How do you grip a protein surface where small alanines and greasy leucines sit among lysines and polar backbone groups? A binder has to bury the nonpolar parts without stranding a charge or a hydrogen-bonding group. Here the target is a DUF3842 family protein from Bacillota, and the binder is a 63-residue minibinder. All structures and outcomes below are model predictions, untested at the bench.

Target: MNIVVLDGMGGGIGSRIVGILKDEIPPYIEIYGLGTNALATAAMLKKGANKGATGENAIAVTVKKADFIIGSIAMTIPNSMMGEVTPKMVEAIGNSDGLKIYIPILPENHHIVSLEEKPLLLQIREAVSLIKKELNLGDV

Starting binder: SIEEAARAFEDALRRGGPDSEEVRRAAEALMRALAEDNPDRPYILTFDSGDGTYTFEFRRKSS

Folding the sequences together gives this model.
């Protein structure tokens, strides 16, 4: 059972997700911290990700075996994060059979209707609660 | 620090590319920094340079 956390830039979102997962998910579930760059990956490893990998090919290969994929929705938008998110990454994420759970941190010129504004921490906790529900780990 | 080591790795990658000796040394330094920051958490260093992109993998040592 694998949870893949995706991030880029400085790893701020990904590392928060990893921290909450480590607090709330049983330790037998493996957490992969996959960064578009080494800063993001290292931030997730520091917060307790079981494994980490950096780069386009590492992300493309590893998301194929994910049961859950969690990260900013920007990870699904080509050339987002100042170009760090490549089209190959986006394609691999989309083609994965894992359940995709996105934090709605949108790049410029993107809007999602019916999105309720919430603090980032609450959005992450909602995402983790969905994972717990899918794993039958108790009430949320 | 981990942040300093990660930045040095990214700079080395830009200067020499994924197959350079500088990148390999920077990857080792980053792994040492991660191990020092959390000495009770074993890591297995895995280093692999990809075609046209740089990839490497940190894996927790299995118990």
């Amino acid at each position: 059972m694998n949870i893949v956390v995706l991030d880029g830039m400085g790893g701020g979102i990904g590392s928060r997700i990893v921290g909450i997962l480590k607090d709330e998910i049983p330790p037998y579930i493996e957490i992969y911290g996959l960064g578009t760059n080494a800063l993001a990956t290292a931030a997730m490893l520091k917060k307790g990700a079981n494994k980490g990998a950096t780069g386009e090919n590492a992300i493309a290969v590893t998301v194929k075996k994910a049961d859950f994929i969690i990260g900013s929705i920007a990870m699904t938008i080509p050339n987002s994060m100042m170009g760090e998110v490549t089209p190959k990454m986006v394609e691999a994420i989309g083609n994965s059979d894992g359940l995709k759970i996105y934090i709605p941190i949108l790049p410029e010129n993107h809007h999602i209707v019916s999105l309720e504004e919430k603090p980032l921490l609450l959005q992450i906790r909602e995402a983790v609660s969905l994972i717990k529900k899918e794993l039958n780990l108790g009430d949320v | 620090s981990i942040e300093e080591a990660a930045r040095a790795f990214e700079d080395a990658l830009r200067r020499g590319g994924p197959d350079s000796e500088e990148v390999r040394r920077a990857a080792e330094a980053l792994m040492r920094a991660l191990a020092e920051d959390n000495p009770d958490r074993p890591y297995i260093l895995t280093f692999d340079s990809g075609d046209g992109t740089y990839t490497f993998e940190f894996r927790r040592k299995s118990s």

Each candidate is built on the incumbent, the best design so far, and compared with it. Substitutions always refer to the binder, and they carry forward only when a candidate takes over.

## Candidate 1: E3L/E10L

Two glutamates in helix 1 become leucines. The model cannot place the starting binder reliably, so neither has known contacts. By the model's reckoning, E3L/E10L is a weaker binder than the incumbent. Its placement is also uncertain, leaving no contacts to explain the loss.

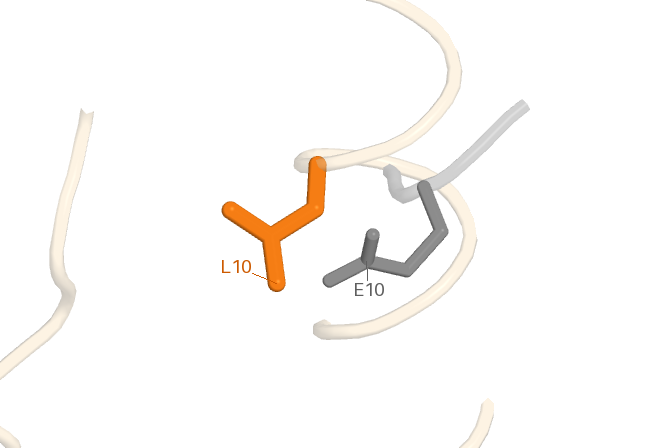
E10L in superimposed binders, with no target residue in range; close-ups show old side chains gray, new ones orange and target residues blue. Dashes in these pictures mark polar contacts in a single prediction; the description keeps to bonds found in a majority of the models.

## Candidate 2: R60H

An arginine near the C-terminus, with no established partner, becomes histidine. The short version for R60H: likely no change in binding. The shorter, mostly neutral side chain leaves the docking unresolved.

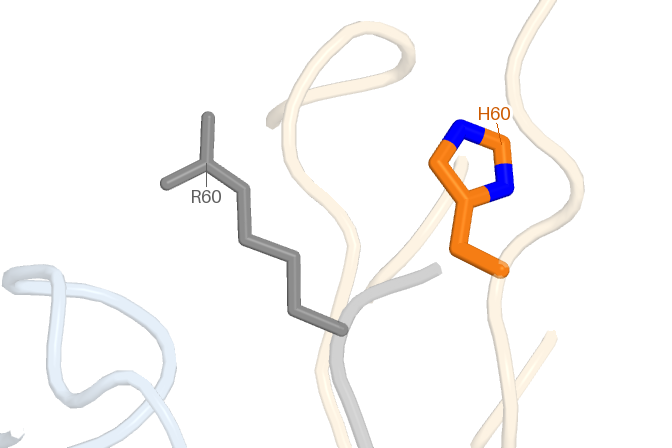
R60H in superimposed binders, with no target residue near enough to draw.

## Candidate 3: R41F/F58S

One loop position gains an aromatic ring and another loses one; neither has assignable contacts. The predicted binding outcome, with the incumbent as the point of comparison, is a wash. No dependable interface emerges.

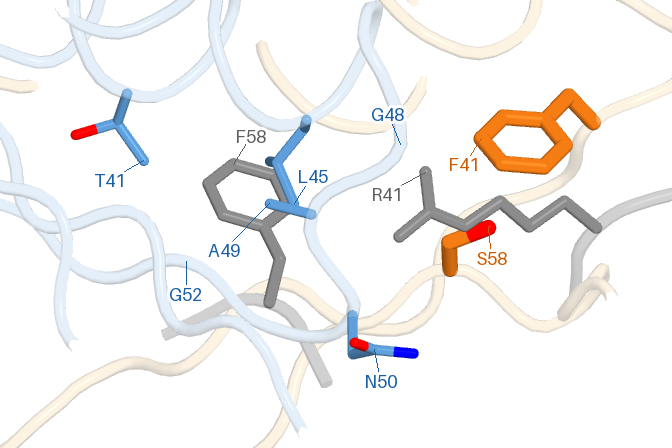
R41F/F58S with target T41, L45, G48, A49, N50 and G52.

## Candidate 4: E3I/Y43W

A helix 1 glutamate becomes isoleucine and a loop tyrosine becomes tryptophan, again without known partners. By the model's reckoning, this variant binds more weakly than the incumbent. It has no settled position, and either substitution could be responsible.

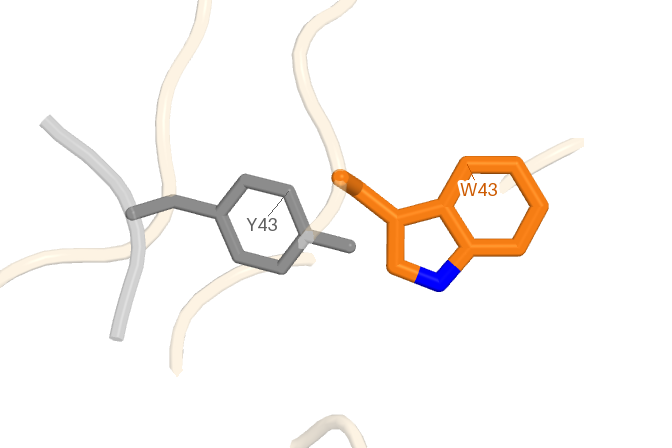
Y43W in superimposed binders, with no target residue in range.

## Candidate 5: A6R

A small helix 1 alanine, its contacts unknown, becomes a long, charged arginine. The short version for A6R: likely worse binding. Bulk or charge may be unwelcome here, but the docking is too uncertain to say which.

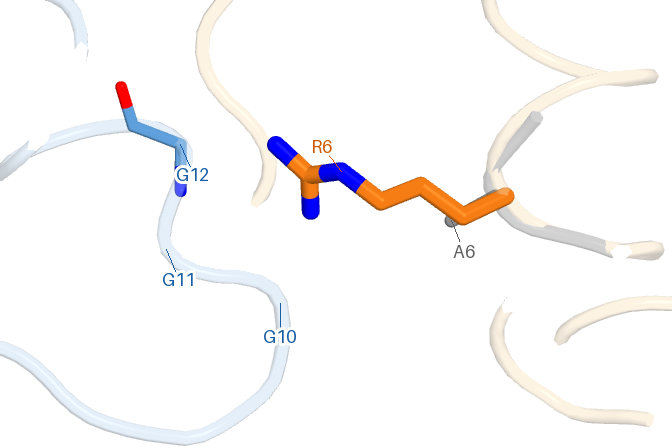
A6R in superimposed binders, with target G10, G11 and G12.

## Candidate 6: L34R/R60Y

A helix 2 leucine becomes arginine, and the arginine at 60 becomes tyrosine. Neither has a defined partner. Against the incumbent, the computed binding outcome is a loss. With the binder still unplaced, contacts offer no explanation.

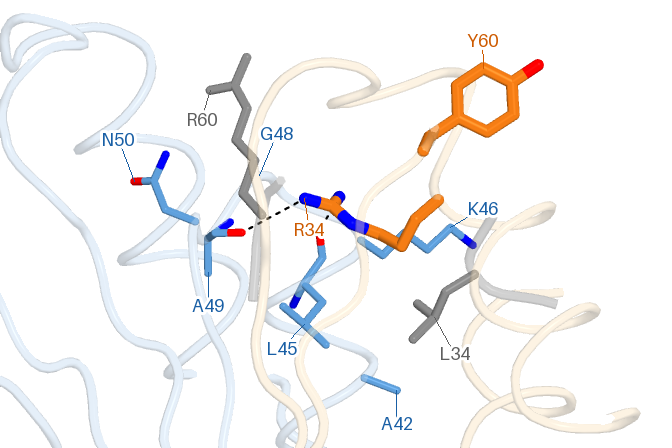
L34R/R60Y with target A42, L45, K46, G48, A49 and N50.

## Candidate 7: D37Y/R41M

Two charged residues without established contacts, in helix 2 and the following loop, turn neutral. By the model's reckoning, this variant is about as good a binder as the incumbent. The docking stays ambiguous.

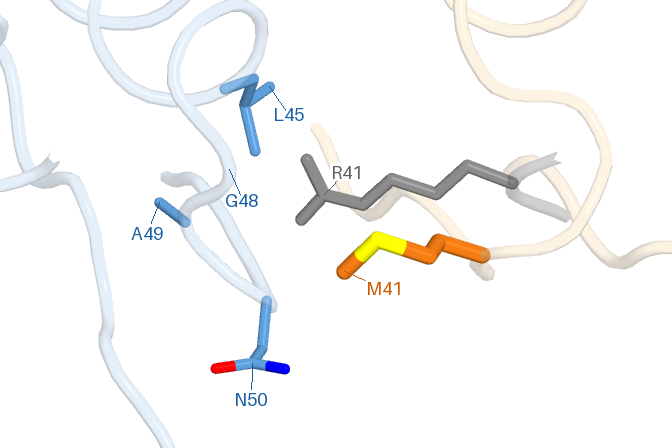
R41M with target L45, G48, A49 and N50.

## Candidate 8: E3Q

Binder E3, with no known partner, loses its charge but keeps its shape. The short version for E3Q: likely no change in binding. That charge alone does not seem to be what prevents a well-defined complex.

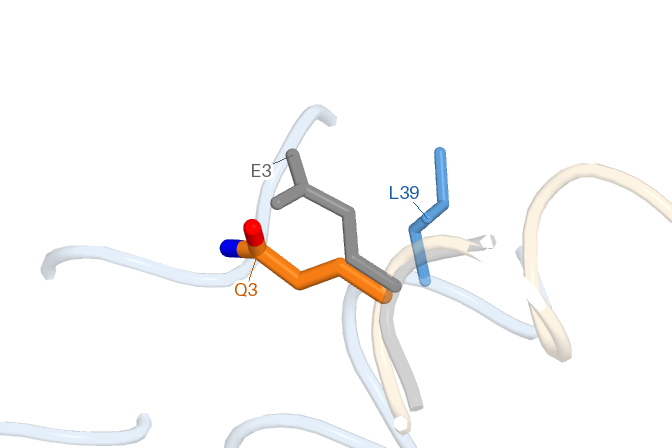
E3Q with target L39.

## Candidate 9: F58R

The loop phenylalanine at 58, also without assignable contacts, becomes arginine. The predicted binding outcome, relative to the incumbent, is a large gain, and F58R is carried forward.

The binder now has a well-defined position. Its R58 lies against target G48 and hydrogen-bonds to that residue's backbone, while its own backbone pairs with target N50. Arginine plausibly works because it combines reach with hydrogen-bond donors: phenylalanine has no side-chain donor, and the serine in candidate 3 is short. The gain comes despite the nearby positive charge of target K22.

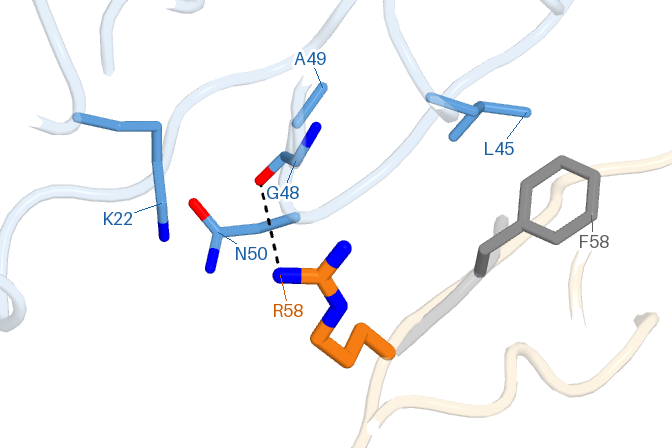
F58R in superimposed binders, with target K22, L45, G48, A49 and N50.

## Candidate 10: E10G/F56L

In the new incumbent, binder E10 touches target N37 and hydrogen-bonds to the backbone of target A38. Binder F56, in strand 2, rests on target L45 and pairs backbones with target G52.

By the model's reckoning, E10G/F56L is a far weaker binder, and its placement becomes unreliable. Glycine removes the hydrogen-bonding side chain and tends to loosen helices, while leucine offers less surface than phenylalanine. Either could account for the loss.

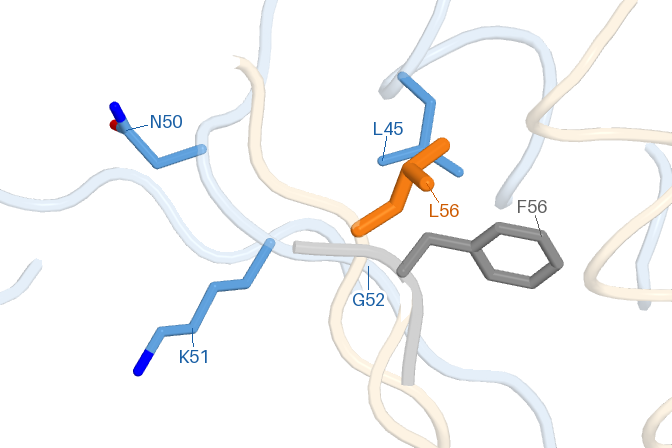
F56L overlaid on the earlier complex, with target L45, N50, K51 and G52.

## Candidate 11: R7K/R58A

Binder R7 leans on target L39, and binder R58 contacts target G48 and N50. The short version for R7K/R58A: likely much worse binding. The defined docking disappears. Given candidate 9, truncating R58 is the natural suspect, since alanine cannot make the side-chain hydrogen bond, though R7K may contribute.

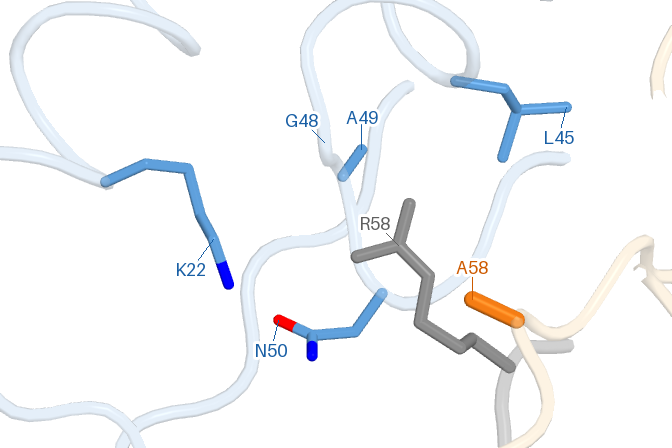
R58A with target K22, L45, G48, A49 and N50.

## Candidate 12: N38L

Binder N38, in the loop after helix 2, makes no consistent contact with the target. The computed binding outcome for N38L is a large loss against the incumbent. The model can no longer place the binder, which the contacts do not explain. Asparagine often stabilizes turns at helix ends, so leucine may disturb the binder's own shape.

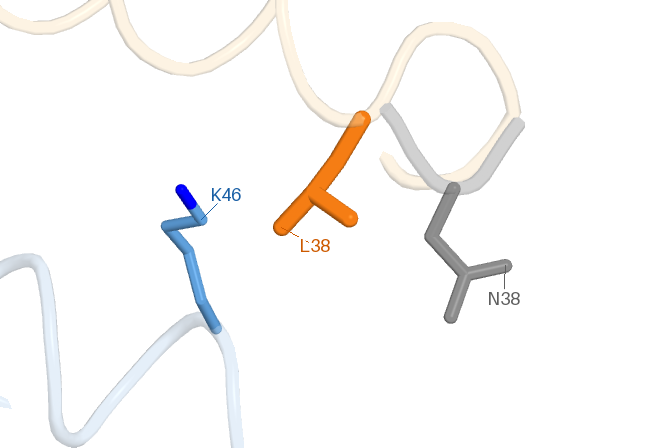
N38L with target K46.

## Candidate 13: T53V

Binder T53, in strand 2, sits against target A58; valine swaps its hydroxyl for a methyl. By the model's reckoning, T53V binds more weakly than the incumbent.

The valine touches target A58 and V61, and contacts change elsewhere. Binder E3, A6 and T55 pick up target L39, A38 and Y32, respectively, while binder R7, F9 and L30 lose target L39, A38 and A42. The extra local packing may come at the price of seating the helices less well.

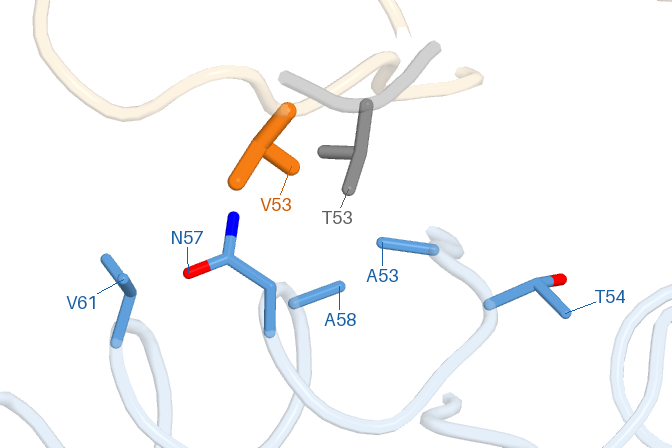
T53V with target A53, T54, N57, A58 and V61.

## Candidate 14: I2V/E57S

Binder I2, in helix 1, touches target K46, and binder E57, in strand 2, lies along target K51. The short version for I2V/E57S: likely no change in binding, so the incumbent stays. Both smaller residues keep their contacts. The glutamate had no salt bridge to that lysine, which may be why its charge seems dispensable.

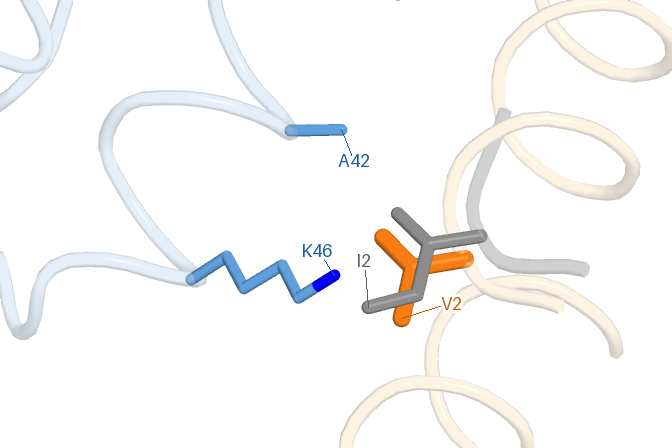
I2V with target A42 and K46.

## Candidate 15: I2V/F56I

Binder I2, beside target K46, again becomes valine, while binder F56, against target L45 and G52, becomes isoleucine. The predicted binding outcome is a large loss relative to the incumbent, with no trustworthy docking left.

I2V was tolerated in candidate 14, which points toward F56I. Both aliphatic replacements at 56 appear in much poorer candidates, suggesting that target L45 is better covered by a broad ring.

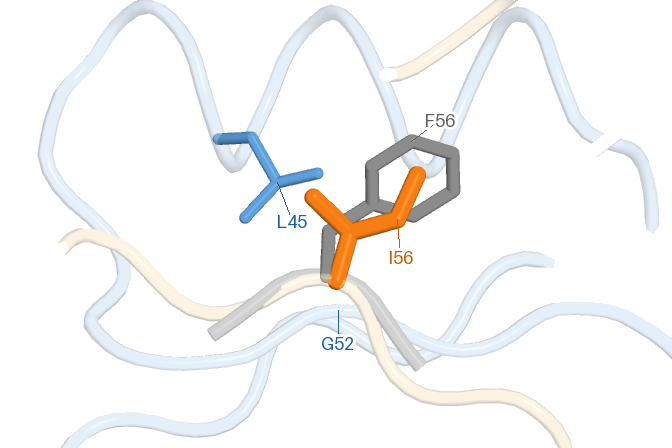
F56I with target L45 and G52.

## Candidate 16: E10R/L30V

Binder E10 engages target N37 and A38, and binder L30, in helix 2, covers target A42. By the model's reckoning, E10R/L30V is a far weaker binder than the incumbent, and its position is again uncertain.

Arginine cannot accept a hydrogen bond as glutamate does, nor can the leucine or glycine tried earlier at 10. But valine may also fall short of target A42, so the blame cannot be assigned.

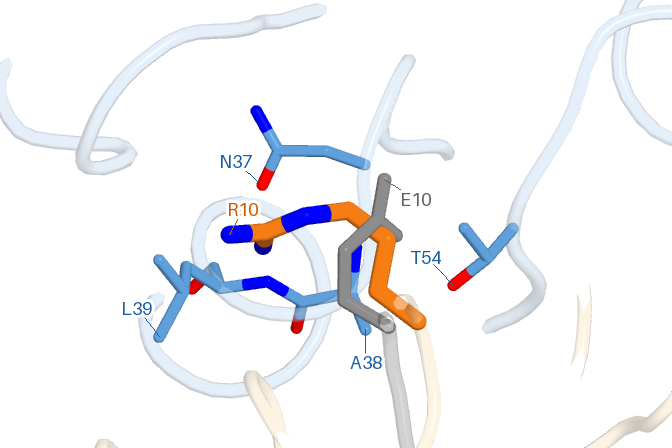
E10R overlaid on the earlier complex, with target N37, A38, L39 and T54.

## Candidate 17: F9L/E57S

Binder F9, in helix 1, rests against target A38, and binder E57 against target K51. The short version for F9L/E57S: likely better binding. Both substitutions join F58R in the new incumbent.

L9 and S57 keep the same partners, and binder D51 gains a contact with target A58. The smaller leucine may let the binder settle more comfortably. E57S was part of a neutral pair in candidate 14, which hints at F9L as the cause, but neither is tested alone.

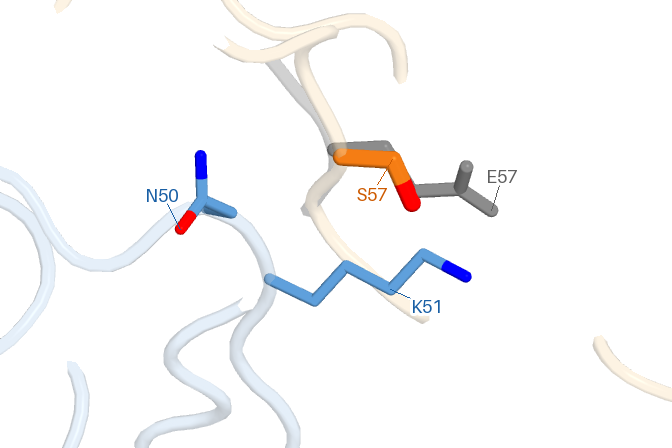
E57S with target N50 and K51.

## Candidate 18: R60P

Binder R60 lies against target Y28, hydrogen-bonds to its backbone and forms a salt bridge with target E30. Compared with the incumbent, the computed binding outcome for R60P is a wash, so it is not kept.

Proline makes no lasting contact with the target. The lost interactions apparently add little, perhaps because a mobile, water-exposed tail gains little from pairing charges.

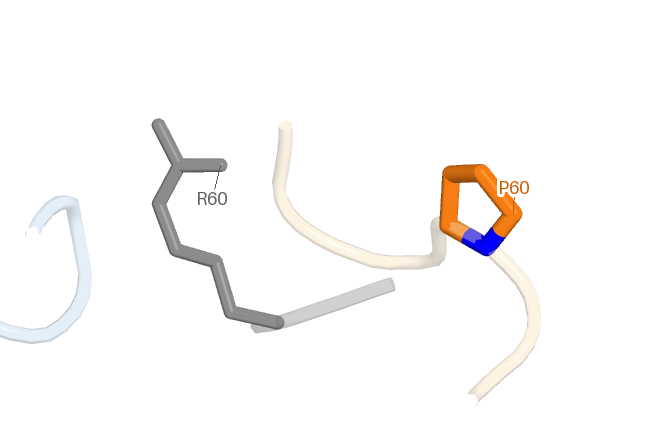
R60P in superimposed binders, with no target residue in range.

## What this target wants

The best design is candidate 17, carrying F9L/E57S/F58R. It has a confidently modelled interface and is predicted to bind far better than the start.

Final binder: SIEEAARALEDALRRGGPDSEEVRRAAEALMRALAEDNPDRPYILTFDSGDGTYTFSRRRKSS

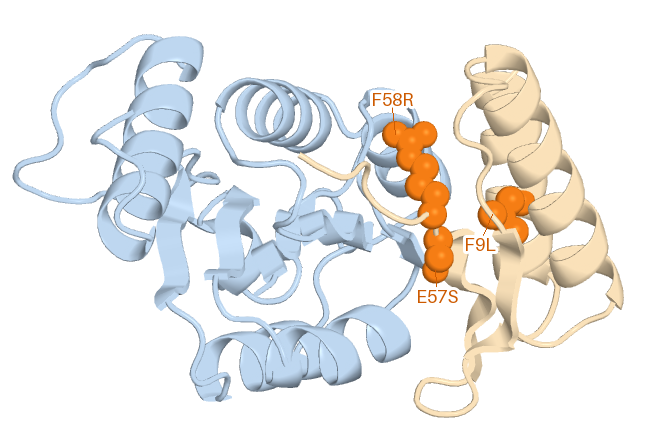
The final complex, with the target pale blue, the binder pale orange and side chains that differ from the start as orange spheres.

The predictions favor a binder that runs along the target's exposed backbone while covering the neighboring helix. Arginine at binder 58 has the clearest support. In the final model it still touches target G48 and pairs backbones with target N50, although its hydrogen bond to G48 is no longer evident. Phenylalanine is favored at binder 56, over target L45 and paired with target G52.

On the helical side, the modelled interface uses leucines at binder 9, 30 and 34 against target A38, A42 and L45/K46, a small alanine at 6 against target L39, and a glutamate at 10 bonding to the target A38 backbone. Binder Y43 hydrogen-bonds to the backbone of target L45 and A49. Most of these positions were changed only in pairs, so their preferences are tentative.

The predictions argue against shortening binder R58, replacing the ring at 56 with an aliphatic group, and making binder N38 or T53 hydrophobic. Binder 2, 57 and 60 look more forgiving, and even the salt bridge to target E30 appears optional.